The binder, a nanobody, covers a patch of strands and adjoining loops on a group-specific protein from Bacillales. The strands display mostly aromatic and aliphatic side chains, while the loops are rich in acidic residues, with a phenylalanine among them.

Target sequence: MSILLKASFVYCGIEDETLLIGFADDEFETKEYVLFQKSLCIEDIPILNKVHITFNSESRSEYGGILRIILSRKLISIFLSKETARSLRVNESIDIEYDIDEKRYNTLISQFNRLNVDQEIAIEIK

Starting nanobody: QVQLQESGGGLVQAGGSLRLSCAASGNVSSDFRIGWYRQAPGKEREFVAAIRSIGRAKYADSVKGRFTISRDNAKNTVYLQMNSLKPEDTAVYYCASLFFAYWGQGTQVTVSS

Predicted starting complex, target first:
Amino acid sequence: MSILLKASFVYCGIEDETLLIGFADDEFETKEYVLFQKSLCIEDIPILNKVHITFNSESRSEYGGILRIILSRKLISIFLSKETARSLRVNESIDIEYDIDEKRYNTLISQFNRLNVDQEIAIEIK
Amino acid sequence: QVQLQESGGGLVQAGGSLRLSCAASGNVSSDFRIGWYRQAPGKEREFVAAIRSIGRAKYADSVKGRFTISRDNAKNTVYLQMNSLKPEDTAVYYCASLFFAYWGQGTQVTVSS
């Protein structure tokens, strides 16, 4: 497994009725990021209700195809379908490192559970 | 839907000043963050300055001491005061939200020598 991103910035929030969970190498001078998005409203087109994942640009993004997430205190491991990995131009197994305090880590766990309201992702908390 | 609109660009002589505005409309959170970025022809997008709703401003090294970012929370508007402008500041200036989820269309700044 290889480290895709060392995230000095981790964000959880809601914008325009969409849950955002983001990891970036820098809050302001961002060169690399991973963004998860989930609509909190039911969309008319079914694919738009799936969890959306982006790596670095909207052209490297996909709805669905996140198979498994292992969330641990300083690392998240993300396992993607072949199609989604190709769309993002990343490996099917990618890691993101972060360094956040315990309160923010507990918030991160809560927000990933909320992201996965439809139970489409196998999430394991270590 | 959140929309961002830049204004205030133009042509100015070296040493001059301009003030850019970025107005955010739509359902924005109280923690909504806006940054300024610029892109000159043939170059990659470059970070300029950013401000959090409750945090300190951050500046690129190339603009520190010359540019000042400020925020009017009541208007959901972020300002970029640009002083002591140089020809190398010539670019299209964009405002963007976190993770570039929303962008403005850009405003041209041209600094003549």

Numbering is sequential along each chain and follows no antibody scheme. The structures and binding changes described here are all computed, not measured. Each candidate is made from, and compared with, the best design so far, called the reference. The first reference is the starting nanobody, which has no reliably predicted position on the target.

## Candidate 1: A50Y

Computationally, the binder carrying A50Y compares unfavorably with the reference. The mutation replaces a methyl group in CDR2 with a large aromatic side chain. Neither version settles into a dependable pose, so contacts cannot explain the difference. Ala50 stays.

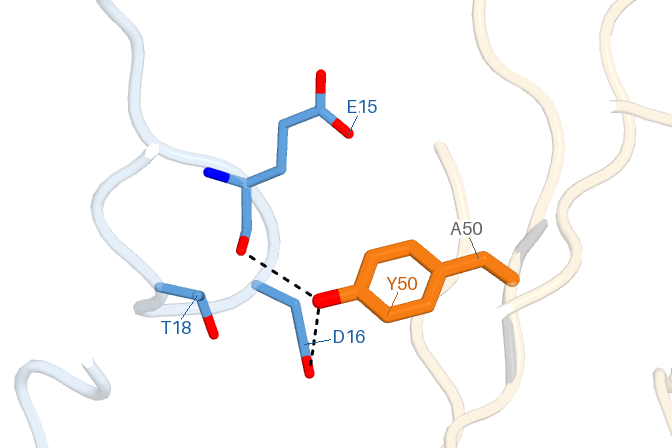
A50Y near target Glu15, Asp16 and Thr18, with the old binder laid onto the new pose, the old side chain gray, the new one orange and target residues blue. These views use one predicted model apiece and draw its polar contacts as dashes; a bond that most other predictions lack is treated as absent in the text.

## Candidate 2: R52V/Y102W

The R52V/Y102W variant's predicted engagement with the target intensifies. A defined pose now emerges: Val52 in CDR2 rests against target Phe28, and Trp102 in CDR3 lies against target Glu15 and Leu20. A small nonpolar side chain suits a phenyl ring, and an indole offers a broad contact surface, but their contributions cannot be separated. Both mutations enter the reference.

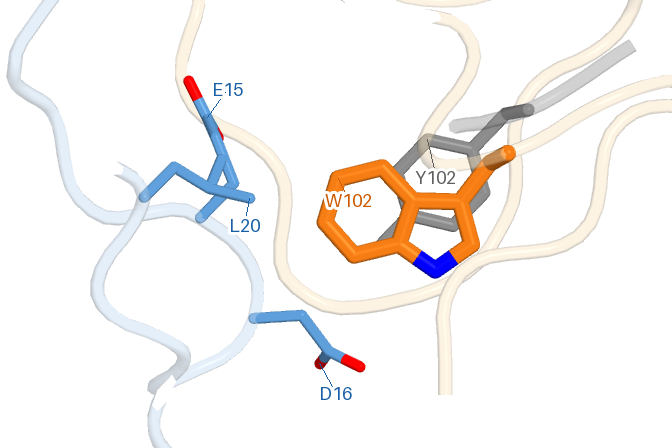
Y102W with target Glu15, Asp16 and Leu20.

## Candidate 3: A101H

Introduced into the binder, A101H lowers the predicted affinity. Ala101 in CDR3 only grazes target Leu35 and Gln37. Histidine hydrogen-bonds to that glutamine, and binder Tyr37 gains a hydrogen bond to the backbone of target Phe28, but binder Phe100 loses contact with target Tyr33. The polar gains may not repay the lost aromatic packing, and the mutation is dropped.

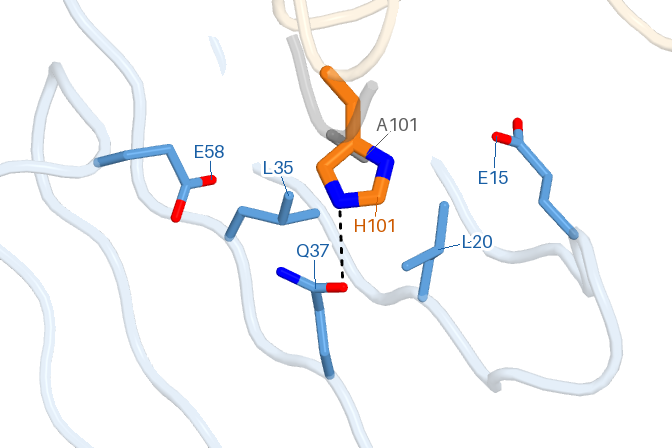
A101H with target Leu20, Leu35 and Gln37.

## Candidate 4: N27D

With N27D, modelled binding weakens. Asn27 in CDR1 lies against target Asp16, their backbones joined by a hydrogen bond. Aspartate has nearly the same shape, yet the pose becomes uncertain, plausibly because it brings a negative charge to an acidic loop. The reference keeps Asn27.

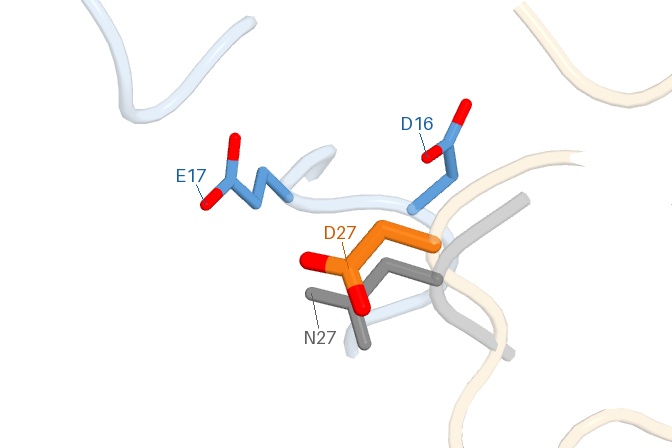
N27D with target Asp16 and Glu17.

## Candidate 5: A101I

With A101I in place, the binder is predicted to outbind the reference. Where alanine hardly reaches the surface, isoleucine fits against target Leu20 and Leu35. Binder Tyr37 gains packing and a hydrogen bond with target Phe28, and binder Lys58 trades contact with that residue for a salt bridge to target Asp26. Binder Phe99 loses contact with target Phe23 and Ala24.

Set beside the histidine result, this suggests that the leucines favor an aliphatic partner. A101I is carried forward.

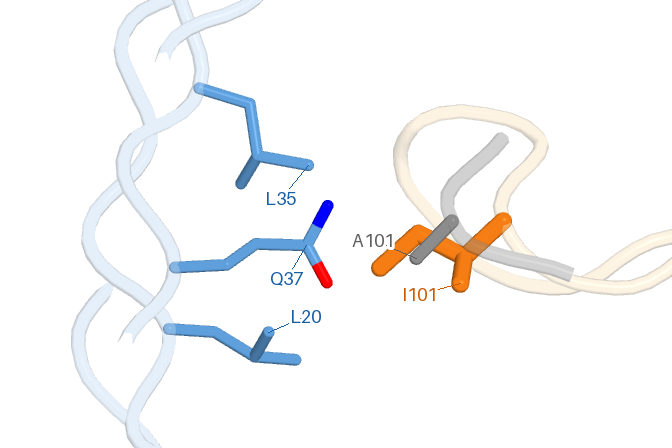
A101I with target Leu20, Leu35 and Gln37.

## Candidate 6: L98V

Taken alone, L98V is expected to bind less tightly than the reference. Leu98 in CDR3 spans target Phe9, Tyr11, Glu27 and Phe28, of which valine reaches only Phe9. Both side chains are hydrophobic, so the cost probably comes from shorter reach. Leu98 stays.

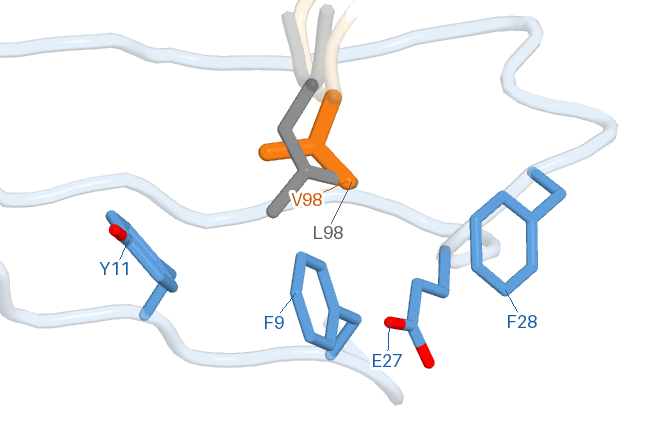
L98V with target Phe9, Tyr11, Glu27 and Phe28.

## Candidate 7: F100V

Computationally, the binder carrying F100V compares very unfavorably with the reference. Phe100 in CDR3 leans on target Thr30, whereas the valine variant cannot be placed reliably. That modest contact hardly explains so large a loss, and the ring may also support the shape of CDR3. Phe100 is retained.

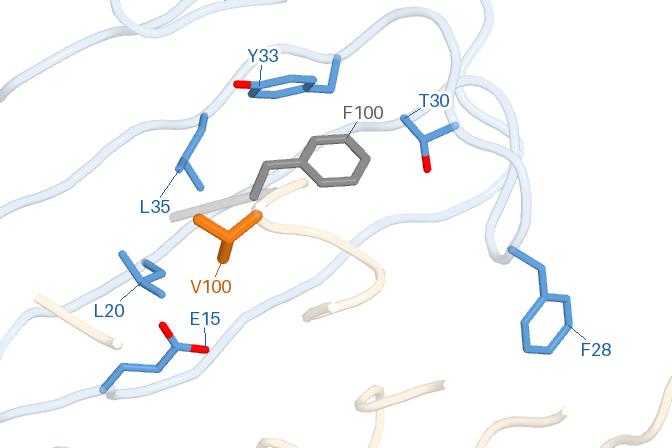
F100V with target Phe28, Thr30, Tyr33 and Leu35.

## Candidate 8: R33A

The R33A variant's engagement with the target is predicted to strengthen. Arg33 in CDR1 forms a salt bridge with target Glu27, which alanine merely brushes. Binder Arg56 takes over that pairing, and binder Phe32 gains contact with target Tyr11 and Leu20. Meanwhile, binder Asn27 lets go of target Asp16, and binder Tyr37 loses its hydrogen bond.

Removing a long side chain may let the interface settle differently while another residue supplies the charge. R33A joins the reference.

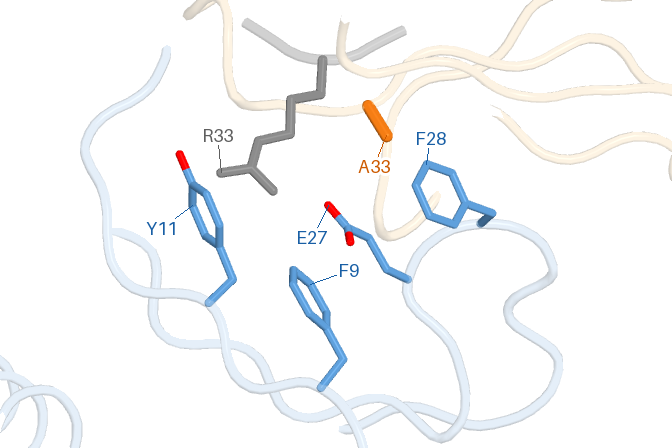
R33A with target Phe9, Tyr11, Glu27 and Phe28.

## Candidate 9: F99S/F100M

Introduced together, F99S/F100M severely compromise the predicted affinity. In CDR3, Phe99 sits among target Tyr11, Gly22, Tyr33 and Leu35, with its backbone hydrogen-bonded to Tyr33, while Phe100 meets target Thr30 and Tyr33. With serine and methionine, no dependable pose remains. Lost aromatic packing is a likely cause, though the blame cannot be apportioned. Neither mutation is kept.

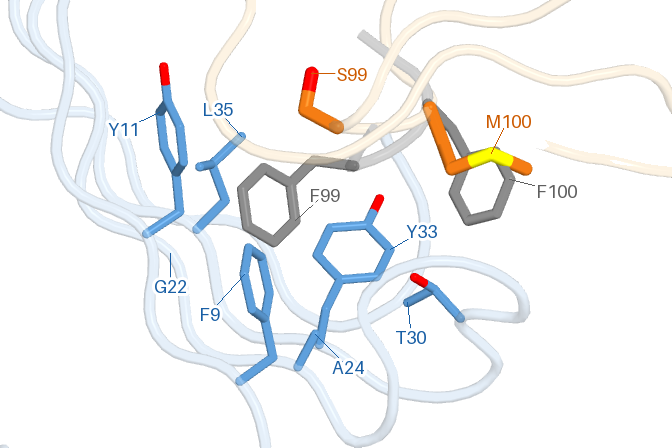
F99S/F100M laid onto the earlier design's pose, with target Tyr11, Gly22, Thr30, Tyr33 and Leu35.

## Candidate 10: V28D/F99V

With V28D/F99V, modelled binding weakens sharply. Val28 in CDR1 only skims target Glu15, while binder Phe99 lies across the strands, and the double mutant has no well-defined placement. Aspartate could repel the glutamate, and valine could leave the strands poorly covered, but this candidate cannot distinguish the two effects. The reference is unchanged.

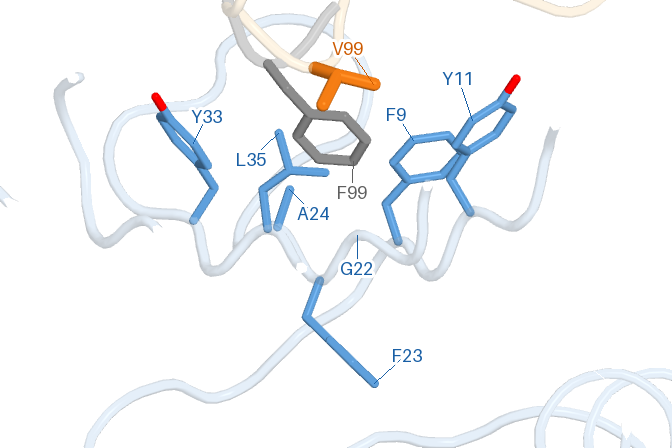
F99V in the double mutant, with target Tyr11, Gly22, Tyr33 and Leu35.

## Candidate 11: F99L

With F99L in place, the binder is predicted to underperform the reference. Leucine still touches target Tyr11 and Tyr33, but gives up Gly22, Leu35 and the backbone hydrogen bond. Binder Lys58 also loses its contacts with target Asp26 and Glu29, although binder Tyr37 regains its hydrogen bond. Glycine has no side chain, so target Gly22 may leave a hollow that a ring fills better than leucine does. Phe99 stays.

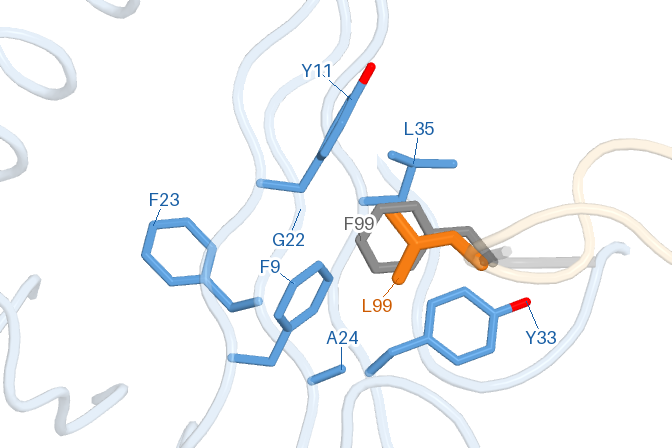
F99L with target Tyr11, Gly22, Tyr33 and Leu35.

## Candidate 12: F32E

Taken alone, F32E is expected to bind far less tightly than the reference. Phe32 in CDR1 covers target Tyr11, Glu15 and Leu20. Glutamate keeps only the Glu15 contact, bringing like charges together. Binder Ser29 loses its hydrogen bond to target Glu15, and binder Lys58 its salt bridge to target Asp26.

Repulsion and lost packing probably outweigh the contacts gained by binder Tyr37 and Phe99. The mutation is discarded.

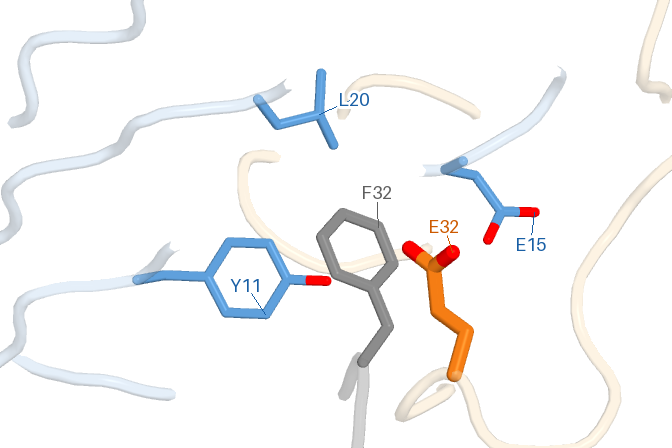
F32E with target Tyr11, Glu15 and Leu20.

## Candidate 13: F99V

Computationally, the binder carrying F99V fares far worse than the reference. The ring's contacts with target Tyr11, Gly22, Tyr33 and Leu35 give way to an uncertain pose, so F99V suffices for a large loss without V28D. The order of phenylalanine, then leucine, then valine suggests that this site needs size and shape as well as hydrophobicity. Phe99 remains.

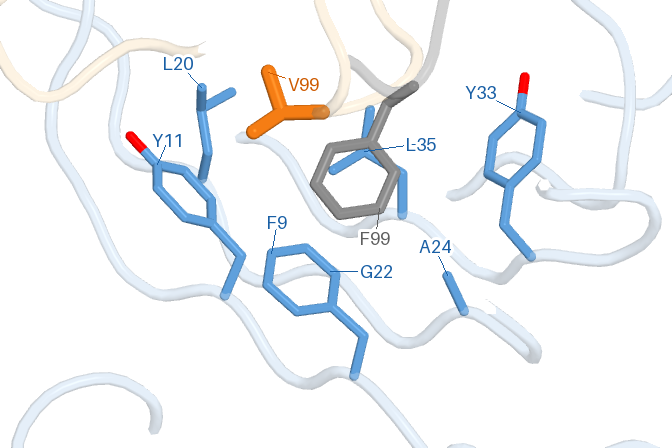
F99V alone, with target Tyr11, Gly22, Tyr33 and Leu35.

## Candidate 14: V52M

The V52M variant's predicted engagement with the target fades markedly. Val52 in CDR2 sits against target Phe28, but with methionine the binder finds no reliable position. A longer, more flexible side chain may fit poorly beside that ring, though there are no new contacts to confirm this. Val52 is kept.

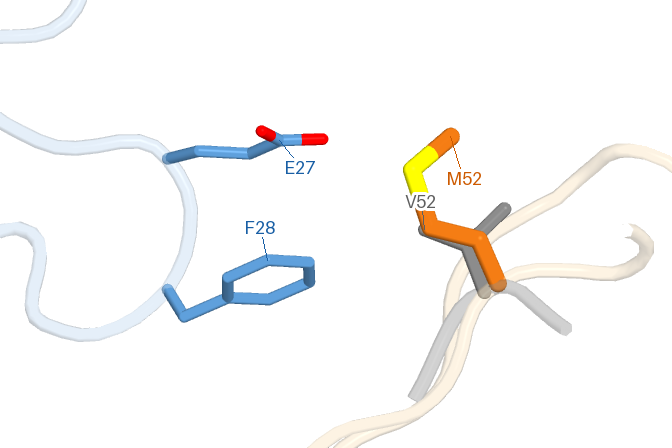
V52M with target Glu27 and Phe28.

## Candidate 15: K58R

Introduced into the binder, K58R leaves the predicted affinity about the same. Lys58 in CDR2 forms salt bridges with target Asp26 and Glu29 and lies along Phe28 and Glu29. Arginine preserves the Asp26 bridge and the Phe28 contact, but lets go of Glu29. Either positive side chain seems to suit this acidic loop. With no clear gain, Lys58 stays.

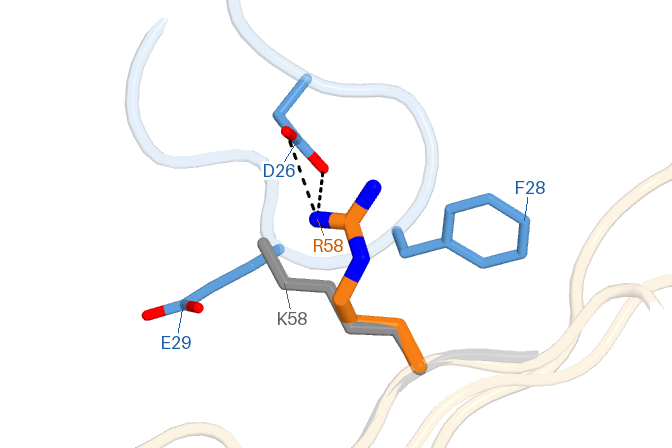
K58R with target Asp26, Phe28 and Glu29.

## Candidate 16: D31W

With D31W, modelled binding weakens greatly. Asp31 in CDR1 sits near the like charge of target Glu15. Tryptophan removes that apparent conflict but finds no consistent contact, while binder Tyr37 regains its hydrogen bond to target Phe28. These contacts do not explain the loss, and an effect on the shape of CDR1 is only a possibility. Asp31 is retained.

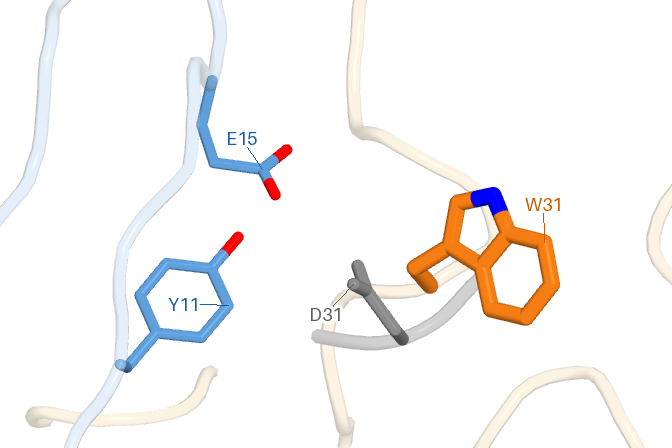
D31W with target Tyr11 and Glu15.

## Candidate 17: L98V/I101F

With L98V/I101F in place, the binder is predicted to fall far short of the reference. In CDR3, Val98 keeps target Phe9 but loses Tyr11, and Phe101 keeps target Leu20 but exchanges Leu35 for Thr18 and Gln37. Binder Trp102 loses target Asp16, while binder Tyr37 and Phe99 gain contacts.

L98V alone is unfavorable in an earlier reference, and the bulky ring may add to the cost, but I101F is never tested separately. Neither mutation is kept.

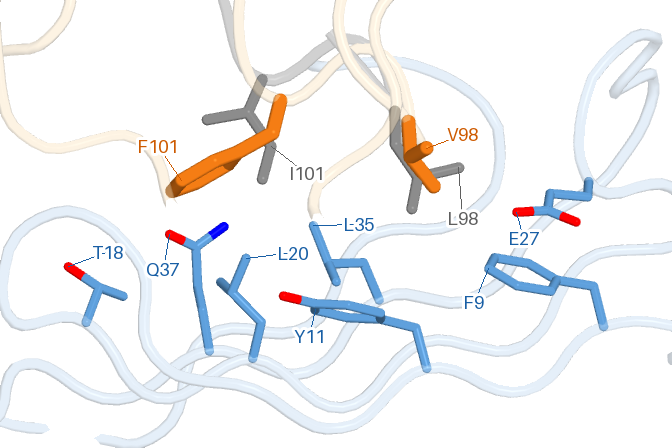
L98V/I101F with target Phe9, Tyr11, Thr18, Leu20, Leu35 and Gln37.

## The final design and what the target favors

The best design is candidate 8, which carries R33A/R52V/A101I/Y102W relative to the start. Its predicted binding is far better than the starting nanobody's, and its interface is modelled with confidence.

Final nanobody: QVQLQESGGGLVQAGGSLRLSCAASGNVSSDFAIGWYRQAPGKEREFVAAIVSIGRAKYADSVKGRFTISRDNAKNTVYLQMNSLKPEDTAVYYCASLFFIWWGQGTQVTVSS

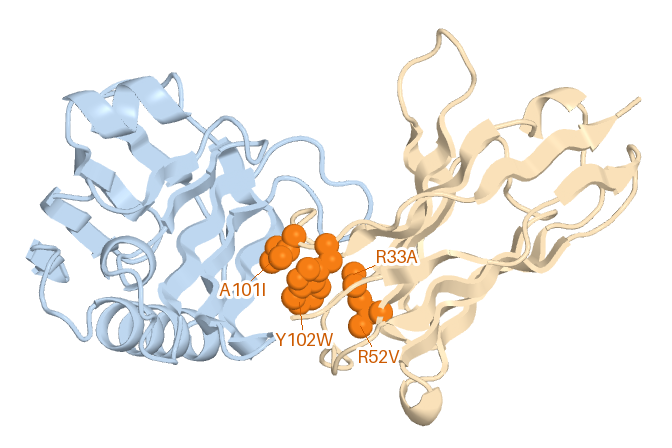
The whole final complex, with the target pale blue, the binder pale orange and the side chains changed by R33A/R52V/A101I/Y102W as orange spheres.

The predictions favor a hydrophobic CDR3 spread across the target's strands. This means Leu98 long enough to reach target Phe9 and Tyr11, an aromatic Phe99 over target Gly22 and its neighbors, and Phe100 beside target Thr30 and Tyr33. An aliphatic Ile101 meets target Leu20 and Leu35. Binder Phe32 and Trp102 extend the aromatic cover toward target Glu15, though the tryptophan's benefit is seen only together with R52V.

Around target Phe28, the predictions favor a compact binder Val52 and a small Ala33, with positive charge at binder positions 56 and 58 to meet target Asp26, Glu27 and Glu29. They disfavor shrinking binder positions 98 to 100, histidine at 101, methionine at 52, tryptophan at 31, and new negative charges at 27 or 32, which face acidic residues on the target.